Edits to a minibinder against a YbaB/EbfC family protein

The target was a nucleoid-associated protein of the YbaB/EbfC family, from Katanobacteria.

Target sequence: MFEQMKQLNDLRKQGQKLKSEMERISVEVSEGDVRIKIRGDQEIEEITVDGEKRDDLKKALNKAIKESQKEVSKKLSGMLMDMKVPGL

Starting binder: SEEKLYKQFIELLKNGKLEEAIEFIENNQDKFSKSLLKVMKLKAMIVIYLEEGNLDKAIKTLTKLMAKLPSLGIDPEPATDKIIEGAIKAWSQ

Backbone model:
């Protein structure tokens, strides 16, 4: 009972730990007058243009990134669920 | 029947009920063949990775599932191969 059932729950716990570690990583990049600070989980923490914070850009880009990831996940999940198993 | 139970598992995954799907595997392990049970566990693993946003591991695990189908006594569907190729192509653009 416990050993085989533990494998999936352990995988989920390991993934949660990895996600938490990635959220603590932060990277800052500059391209011209644009400065972006982004987390390891790809959440944008700050955008500045010419030294001015642009929370409007941060909010819009974070929304776009989240919606893009959601759509790719939906398509892959759909393909997985449509996969036929012989004899079923 | 095994088919009815498998369809219940797939419905749980389709509806985003991952925790319930994992519990379903745990509670019904003895009702499935070893090969089908392995497929169900791999599908659950892929959905776990998808919910974490870990597309790289989700794709690698899906590739592992496809590579193991003949060895599990399960013949891969040609349409499934085209779906996998399409997903990889779309992702690389």

Each variant's structure and change in binding came from a computational prediction of its interface, and neither was measured.

Trial 1. A67G+E85A left the predicted stability of the complex essentially unchanged. Neither binder position, in helices 4 and 5 respectively, held a lasting contact with the target before or after. The starting design remained the reference, the best so far and the basis for the next edits.

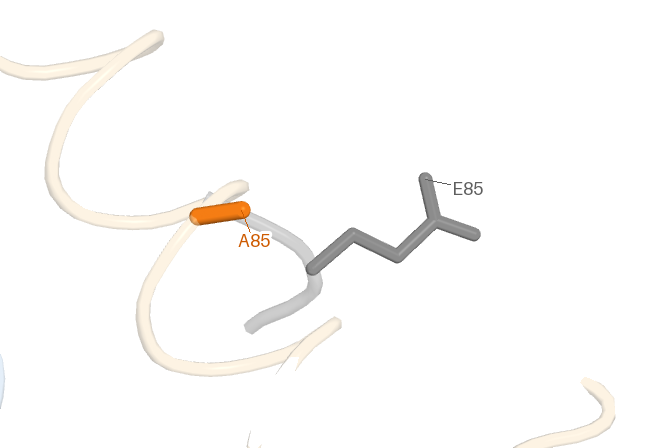
E85A, with the old binder overlaid on the new pose; close-ups show old side chains gray, new ones orange and target residues blue, though none is near enough here. Throughout, dashed lines are the polar contacts of just the one model drawn; the text goes by what most predictions agree on, which may be fewer bonds.

Trial 2. L62M+I83V was predicted to stabilize the complex and became the reference. In helix 4, Leu62 had only grazed target Leu80 and Met83, whereas Met62 packed against Leu80, perhaps thanks to its longer, more flexible chain. Val83 in helix 5 kept the contact with target Met79, and binder Ile25 gained target Met5. The two edits' contributions could not be separated.

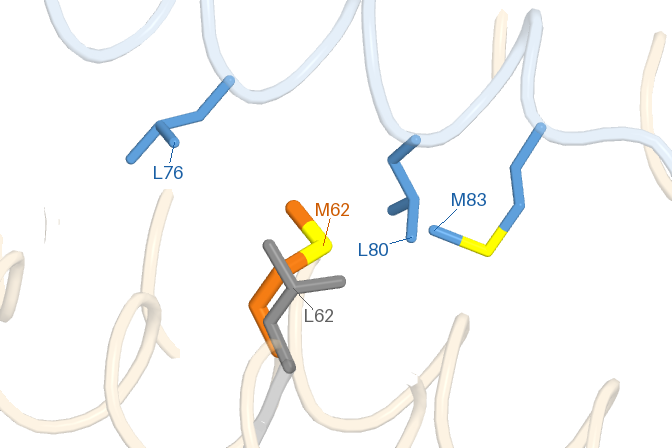
L62M beside target Leu76, Leu80 and Met83.

Trial 3. L18W+E51D was predicted to destabilize the complex. Binder Leu18, in a loop, had rested against target Arg12, while Glu51 in helix 3 formed a salt bridge with it. The variant could not be placed reliably, so crowding by tryptophan and the shorter reach of aspartate were only possible explanations.

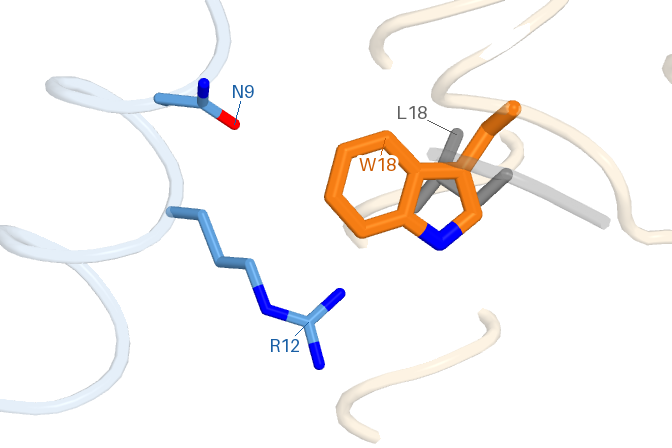
L18W with target Asn9 and Arg12.

Trial 4. With L36Q+K68F, the prediction was a stabilized complex, and both edits were carried forward. Gln36 in helix 3 lay against target Leu88 as leucine had, and position 68 in helix 4 had no persistent contact either way. The differences appeared in binder helix 2: Glu23 gained target Met5, Glu26 gained target Met1, and Ile25 moved from target Met5 to Gln4. The edited residues' own contacts did not explain the gain.

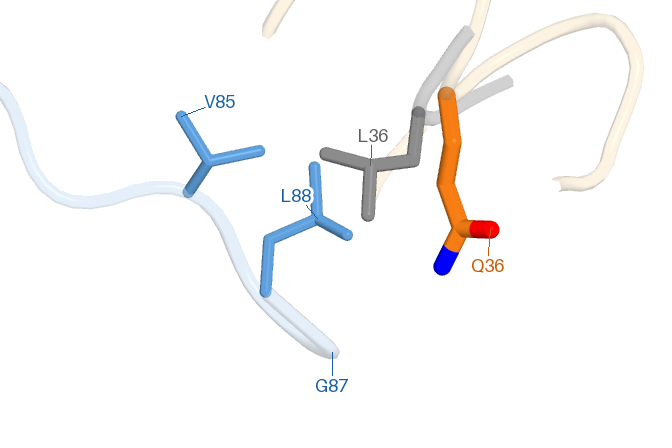
L36Q near target Val85, Gly87 and Leu88.

Trial 5. L13I+K14D was predicted to destabilize the complex severely. Both original helix 1 residues had packed against target Met81, and the variant had no trustworthy pose. Aspartate lacks lysine's long aliphatic stem and isoleucine branches closer to the backbone than leucine, so either could have spoiled the methionine's nonpolar seat.

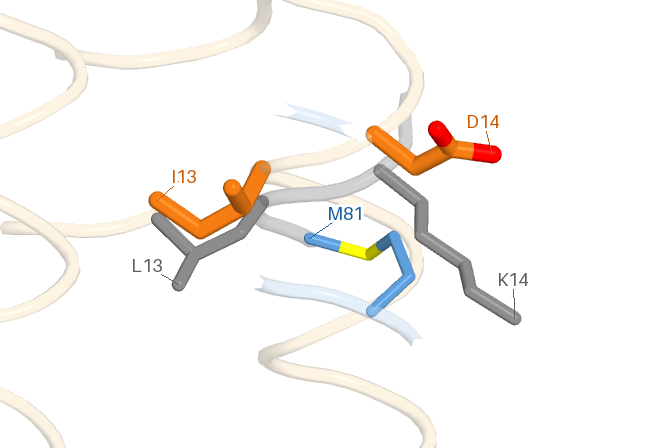
L13I+K14D with target Met81.

Trial 6. The helix 3 edits L50F+E52I were predicted to destabilize the complex. Phe50 still met target Ser73, Leu76 and Ser77, and Ile52 still covered target Gly15. Elsewhere the binder gained contacts with target Met81 and Val85, but helix 2 lost contacts with target Phe2, Gln4 and Met5. The altered shapes may have shifted the fit at the expense of the target's N-terminus.

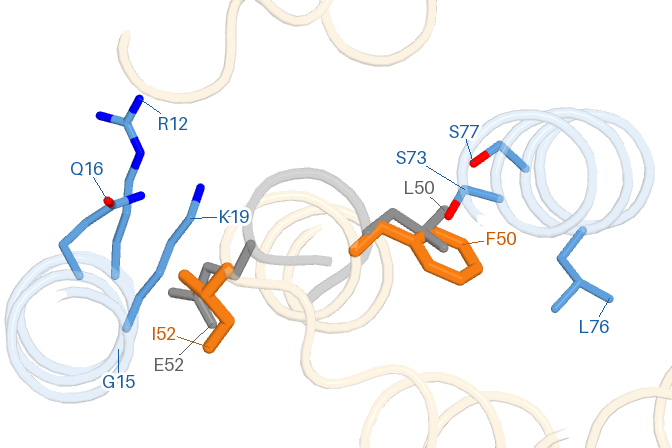
L50F+E52I among target residues including Gly15, Ser73, Leu76 and Ser77.

Trial 7. I74T was predicted to stabilize the complex, giving a new reference. Ile74, in a binder loop, had leaned on target Val85 and Pro86, but the smaller, polar threonine made no sustained contact. Binder Glu26 also lost target Met1, and binder Thr80 lost target Met79. These losses offered no explanation for the improvement.

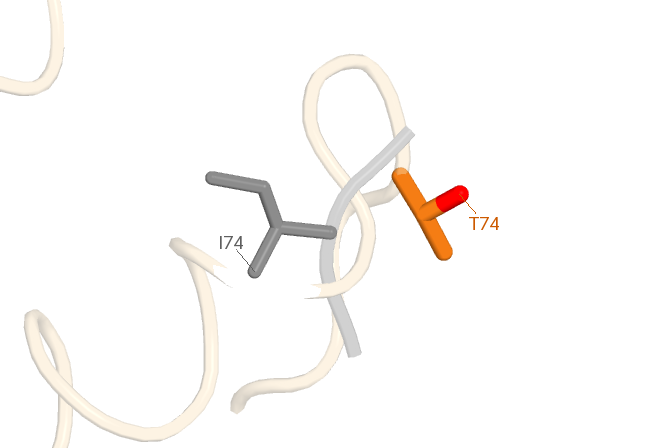
I74T, with the old binder overlaid on the new pose and no target residue near enough to draw.

Trial 8. For Y6L+V39W, strong destabilization was predicted. Tyr6 in helix 1 had contacted target Leu88, and Val39 in helix 3 had contacted target Val85. No dependable arrangement emerged; shrinking one side chain while greatly enlarging the other may have deformed the surface holding the target's C-terminal tail.

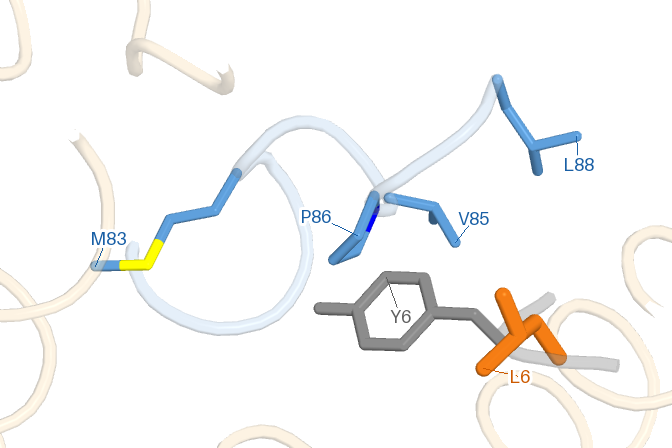
Y6L with target Met83, Val85, Pro86 and Leu88.

Trial 9. E26M+I46V was predicted to destabilize the complex. Glu26 in helix 2 had packed against target Phe2, Gln4 and Met5 and hydrogen-bonded to the backbone of the latter two. Methionine kept only the Phe2 and Met5 packing, while Val46 in helix 3 retained target Leu80. Binder Glu23 and Ile25 also lost contacts, though others formed with target Met1 and Leu8. The missing hydrogen bonds were a plausible cause.

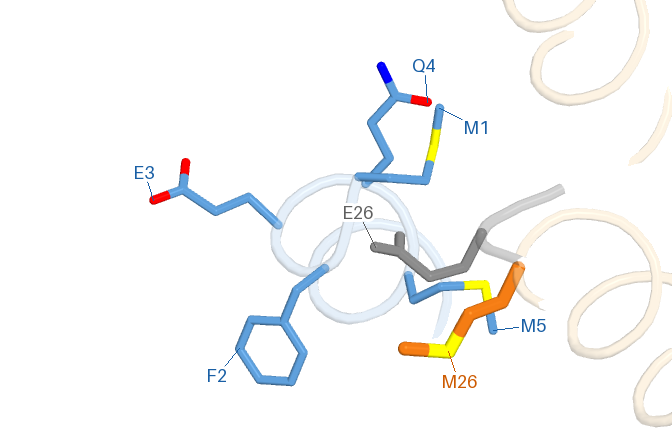
E26M beside target Met1 through Met5.

Trial 10. I46V alone made no appreciable difference to predicted stability and was not kept. Valine, one carbon smaller, still reached target Leu80. This pointed to E26M as the damaging edit in the previous trial.

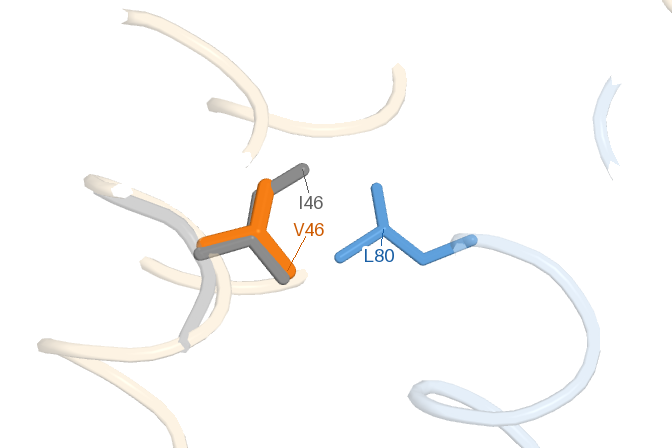
I46V with target Leu80.

Trial 11. F32Y was predicted to destabilize the complex sharply. This binder loop residue touched target Leu88 with or without the hydroxyl, but its surroundings changed: binder Val39 gained Leu88 as binder Glu3 lost it, and binder Gln36 hydrogen-bonded to the backbone of target Gly87. Binder Glu26 lost its bonds to the backbone of target Gln4 and Met5, which may have been the greater cost.

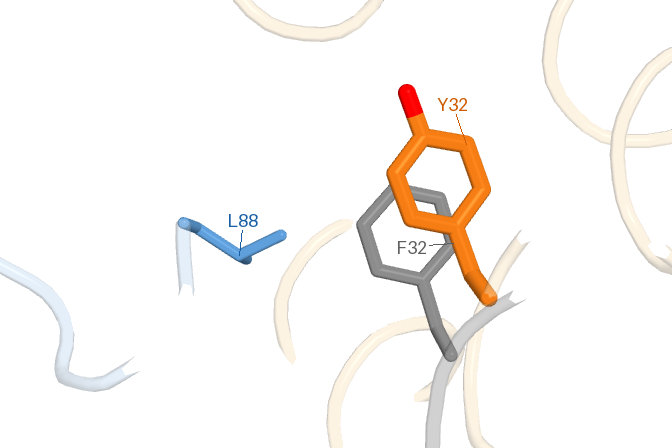
F32Y next to target Leu88.

Trial 12. I10V+K43W brought a large predicted destabilization. Lys43 in helix 3 had packed against target Leu80 and hydrogen-bonded to its backbone; tryptophan spread over target Leu80, Met81 and Met83 without that bond. In helix 1, Val10 only brushed the Met81 that isoleucine had packed against, and binder Leu13 lost it. Broader nonpolar coverage apparently could not repay these losses.

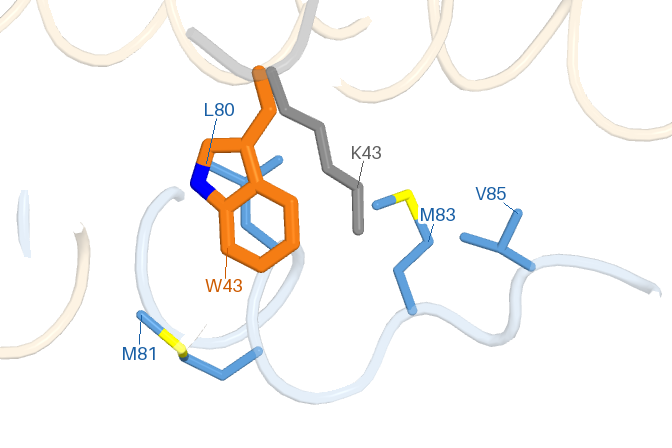
K43W with target Leu80, Met81, Met83 and Val85.

Trial 13. V39F+I46E, both in helix 3, was predicted to destabilize the complex greatly. Val39 and Ile46 had sat against target Val85 and Leu80, respectively. The new pose was uncertain, but a charge facing leucine or a bulky ring in valine's place could each have disrupted this hydrophobic patch.

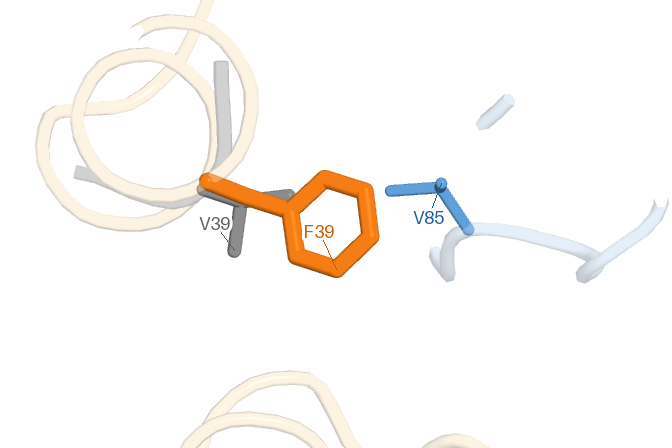
V39F beside target Val85.

Trial 14. M66I, in helix 4, was predicted to destabilize the complex. Methionine had lightly touched target Met79 and Met83, and isoleucine skimmed only Met83. Such faint contacts explained little, although a shorter, β-branched side chain may have suited this helical site less well.

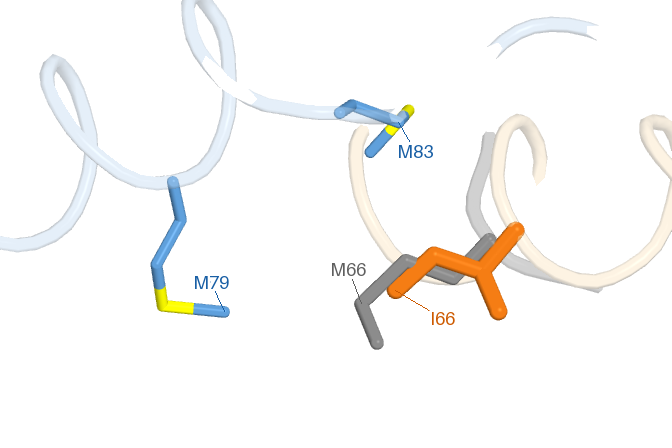
M66I with target Met79 and Met83.

Trial 15. With L50Y+L69V, the complex was predicted to be heavily destabilized. Leu50 in helix 3 had fitted against target Ser73, Leu76 and Ser77, and Leu69 in helix 4 against target Met83 and Val85. Without a reliable new pose, excess bulk at the first site and lost reach at the second remained conjectures.

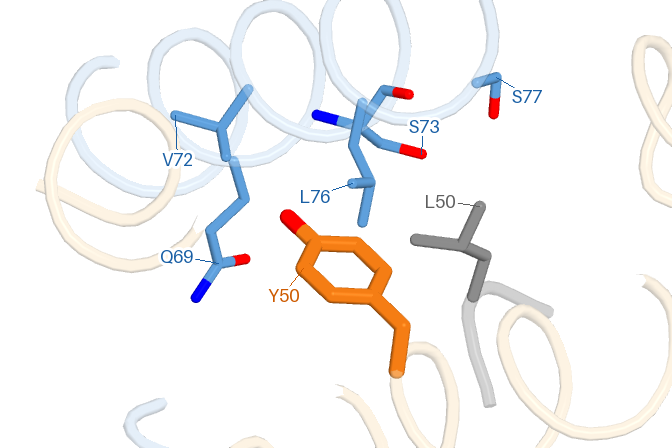
L50Y with target Gln69, Val72, Ser73, Leu76 and Ser77.

Trial 16. E19D was predicted to stabilize the complex and was adopted into the reference. Asp19 in helix 2 preserved glutamate's salt bridge to target Arg12, and binder Ile22 now packed against that arginine too. The shorter acid may have drawn the arginine's aliphatic stem closer to the binder.

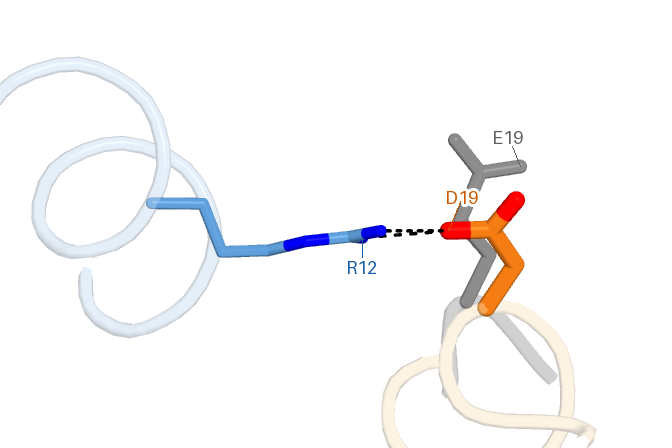
E19D beside target Arg12.

Trial 17. I25L+L55Y was predicted to destabilize the complex strongly. In helix 2, position 25 switched from target Gln4 to Met5, and neighboring Glu26 lost target Phe2 and its bond to the Gln4 backbone. In helix 4, Tyr55 kept target Val72 but traded Ser73 for packing and a backbone hydrogen bond at target Gln69. That new bond seemingly could not offset the disturbance around binder Glu26.

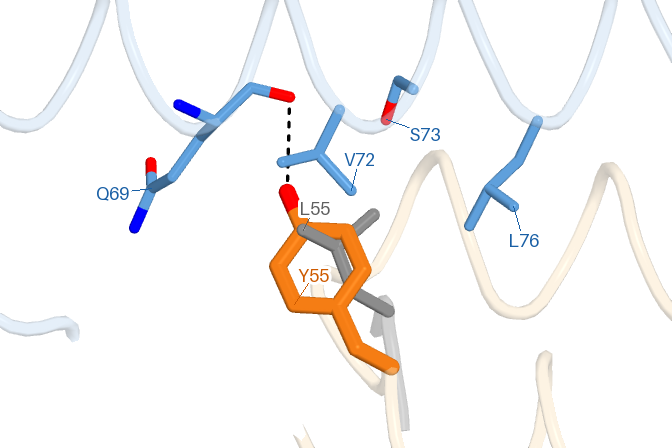
L55Y with target Gln69, Val72, Ser73 and Leu76.

Trial 18. For L13Y+E26K, the prediction was severe destabilization. Leu13 in helix 1 had contacted target Met81, and Glu26 in helix 2 had bonded to the backbone of target Gln4 and Met5. The variant's placement was unresolved. Lysine cannot accept hydrogen bonds as a carboxylate does, a likely liability, though tyrosine's bulk may also have mattered.

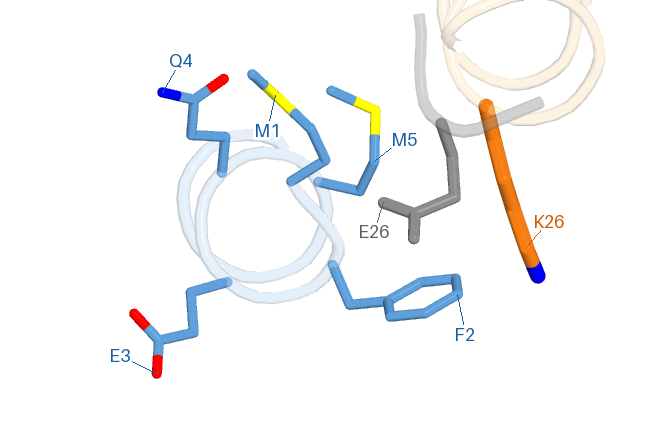
E26K near target Met1 through Met5.

Trial 19. M45K+E52Q, in helix 3, was predicted to destabilize the complex. Lys45 kept methionine's contact with target Leu11 and added Leu8, while Gln52 stayed on target Gly15 and gained a hydrogen bond to the Leu11 backbone. However, binder Ile22 lost target Arg12. That loss, or placing a charge against leucines, may have outweighed the additions.

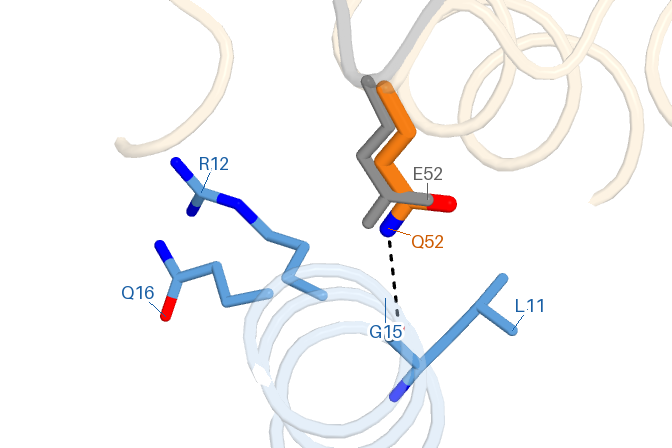
E52Q with target Leu11, Arg12, Gly15 and Gln16.

The best design was the reference from trial 16, carrying E19D+L36Q+L62M+K68F+I74T+I83V. Its interface was modelled with confidence, and its complex was predicted to be far more stable than the starting one.

Final binder: SEEKLYKQFIELLKNGKLDEAIEFIENNQDKFSKSQLKVMKLKAMIVIYLEEGNLDKAIKTMTKLMAFLPSLGTDPEPATDKVIEGAIKAWSQ

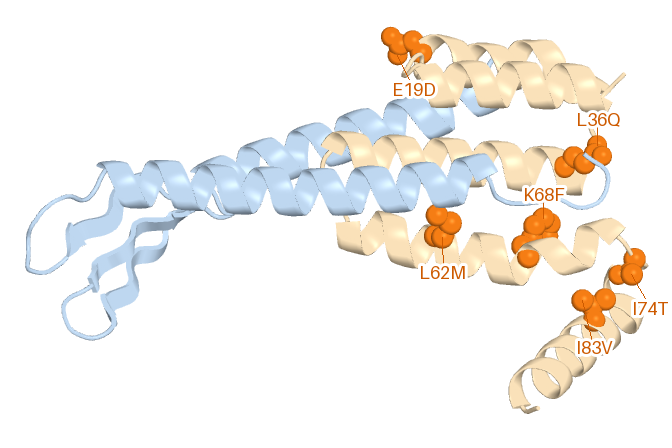
The whole final complex, with the target pale blue, the binder pale orange and side chains that differ from the start as orange spheres.

Along the target's N-terminal region, the predictions favored well-placed acids on the binder: Glu26 to hydrogen-bond with the backbone of target Gln4 and Met5, and the short Asp19 to pair with target Arg12. Beside them, nonpolar binder residues Ile22, Met45 and Ile48 together covered target Leu8, Leu11 and Arg12.

Along the target's C-terminal helix and tail, they favored mostly aliphatic binder side chains: Leu50 and Leu55 against the target's Val72 to Ser77 stretch, Met62 and either isoleucine or valine at 46 against target Leu80, Leu13 and Lys14 against target Met81, and Val39, Met66 and Leu69 around target Met83 and Val85. Binder Lys43 supplied a hydrogen bond to the target's Leu80 backbone. In the binder's loops, phenylalanine was preferred to tyrosine at 32, and threonine to isoleucine at 74.

The predictions argued against disturbing binder Glu26, putting new charges against hydrophobic target residues, and introducing larger aromatics at existing contacts, although most of that evidence came from paired edits. Extra contacts alone did not ensure a more stable predicted complex.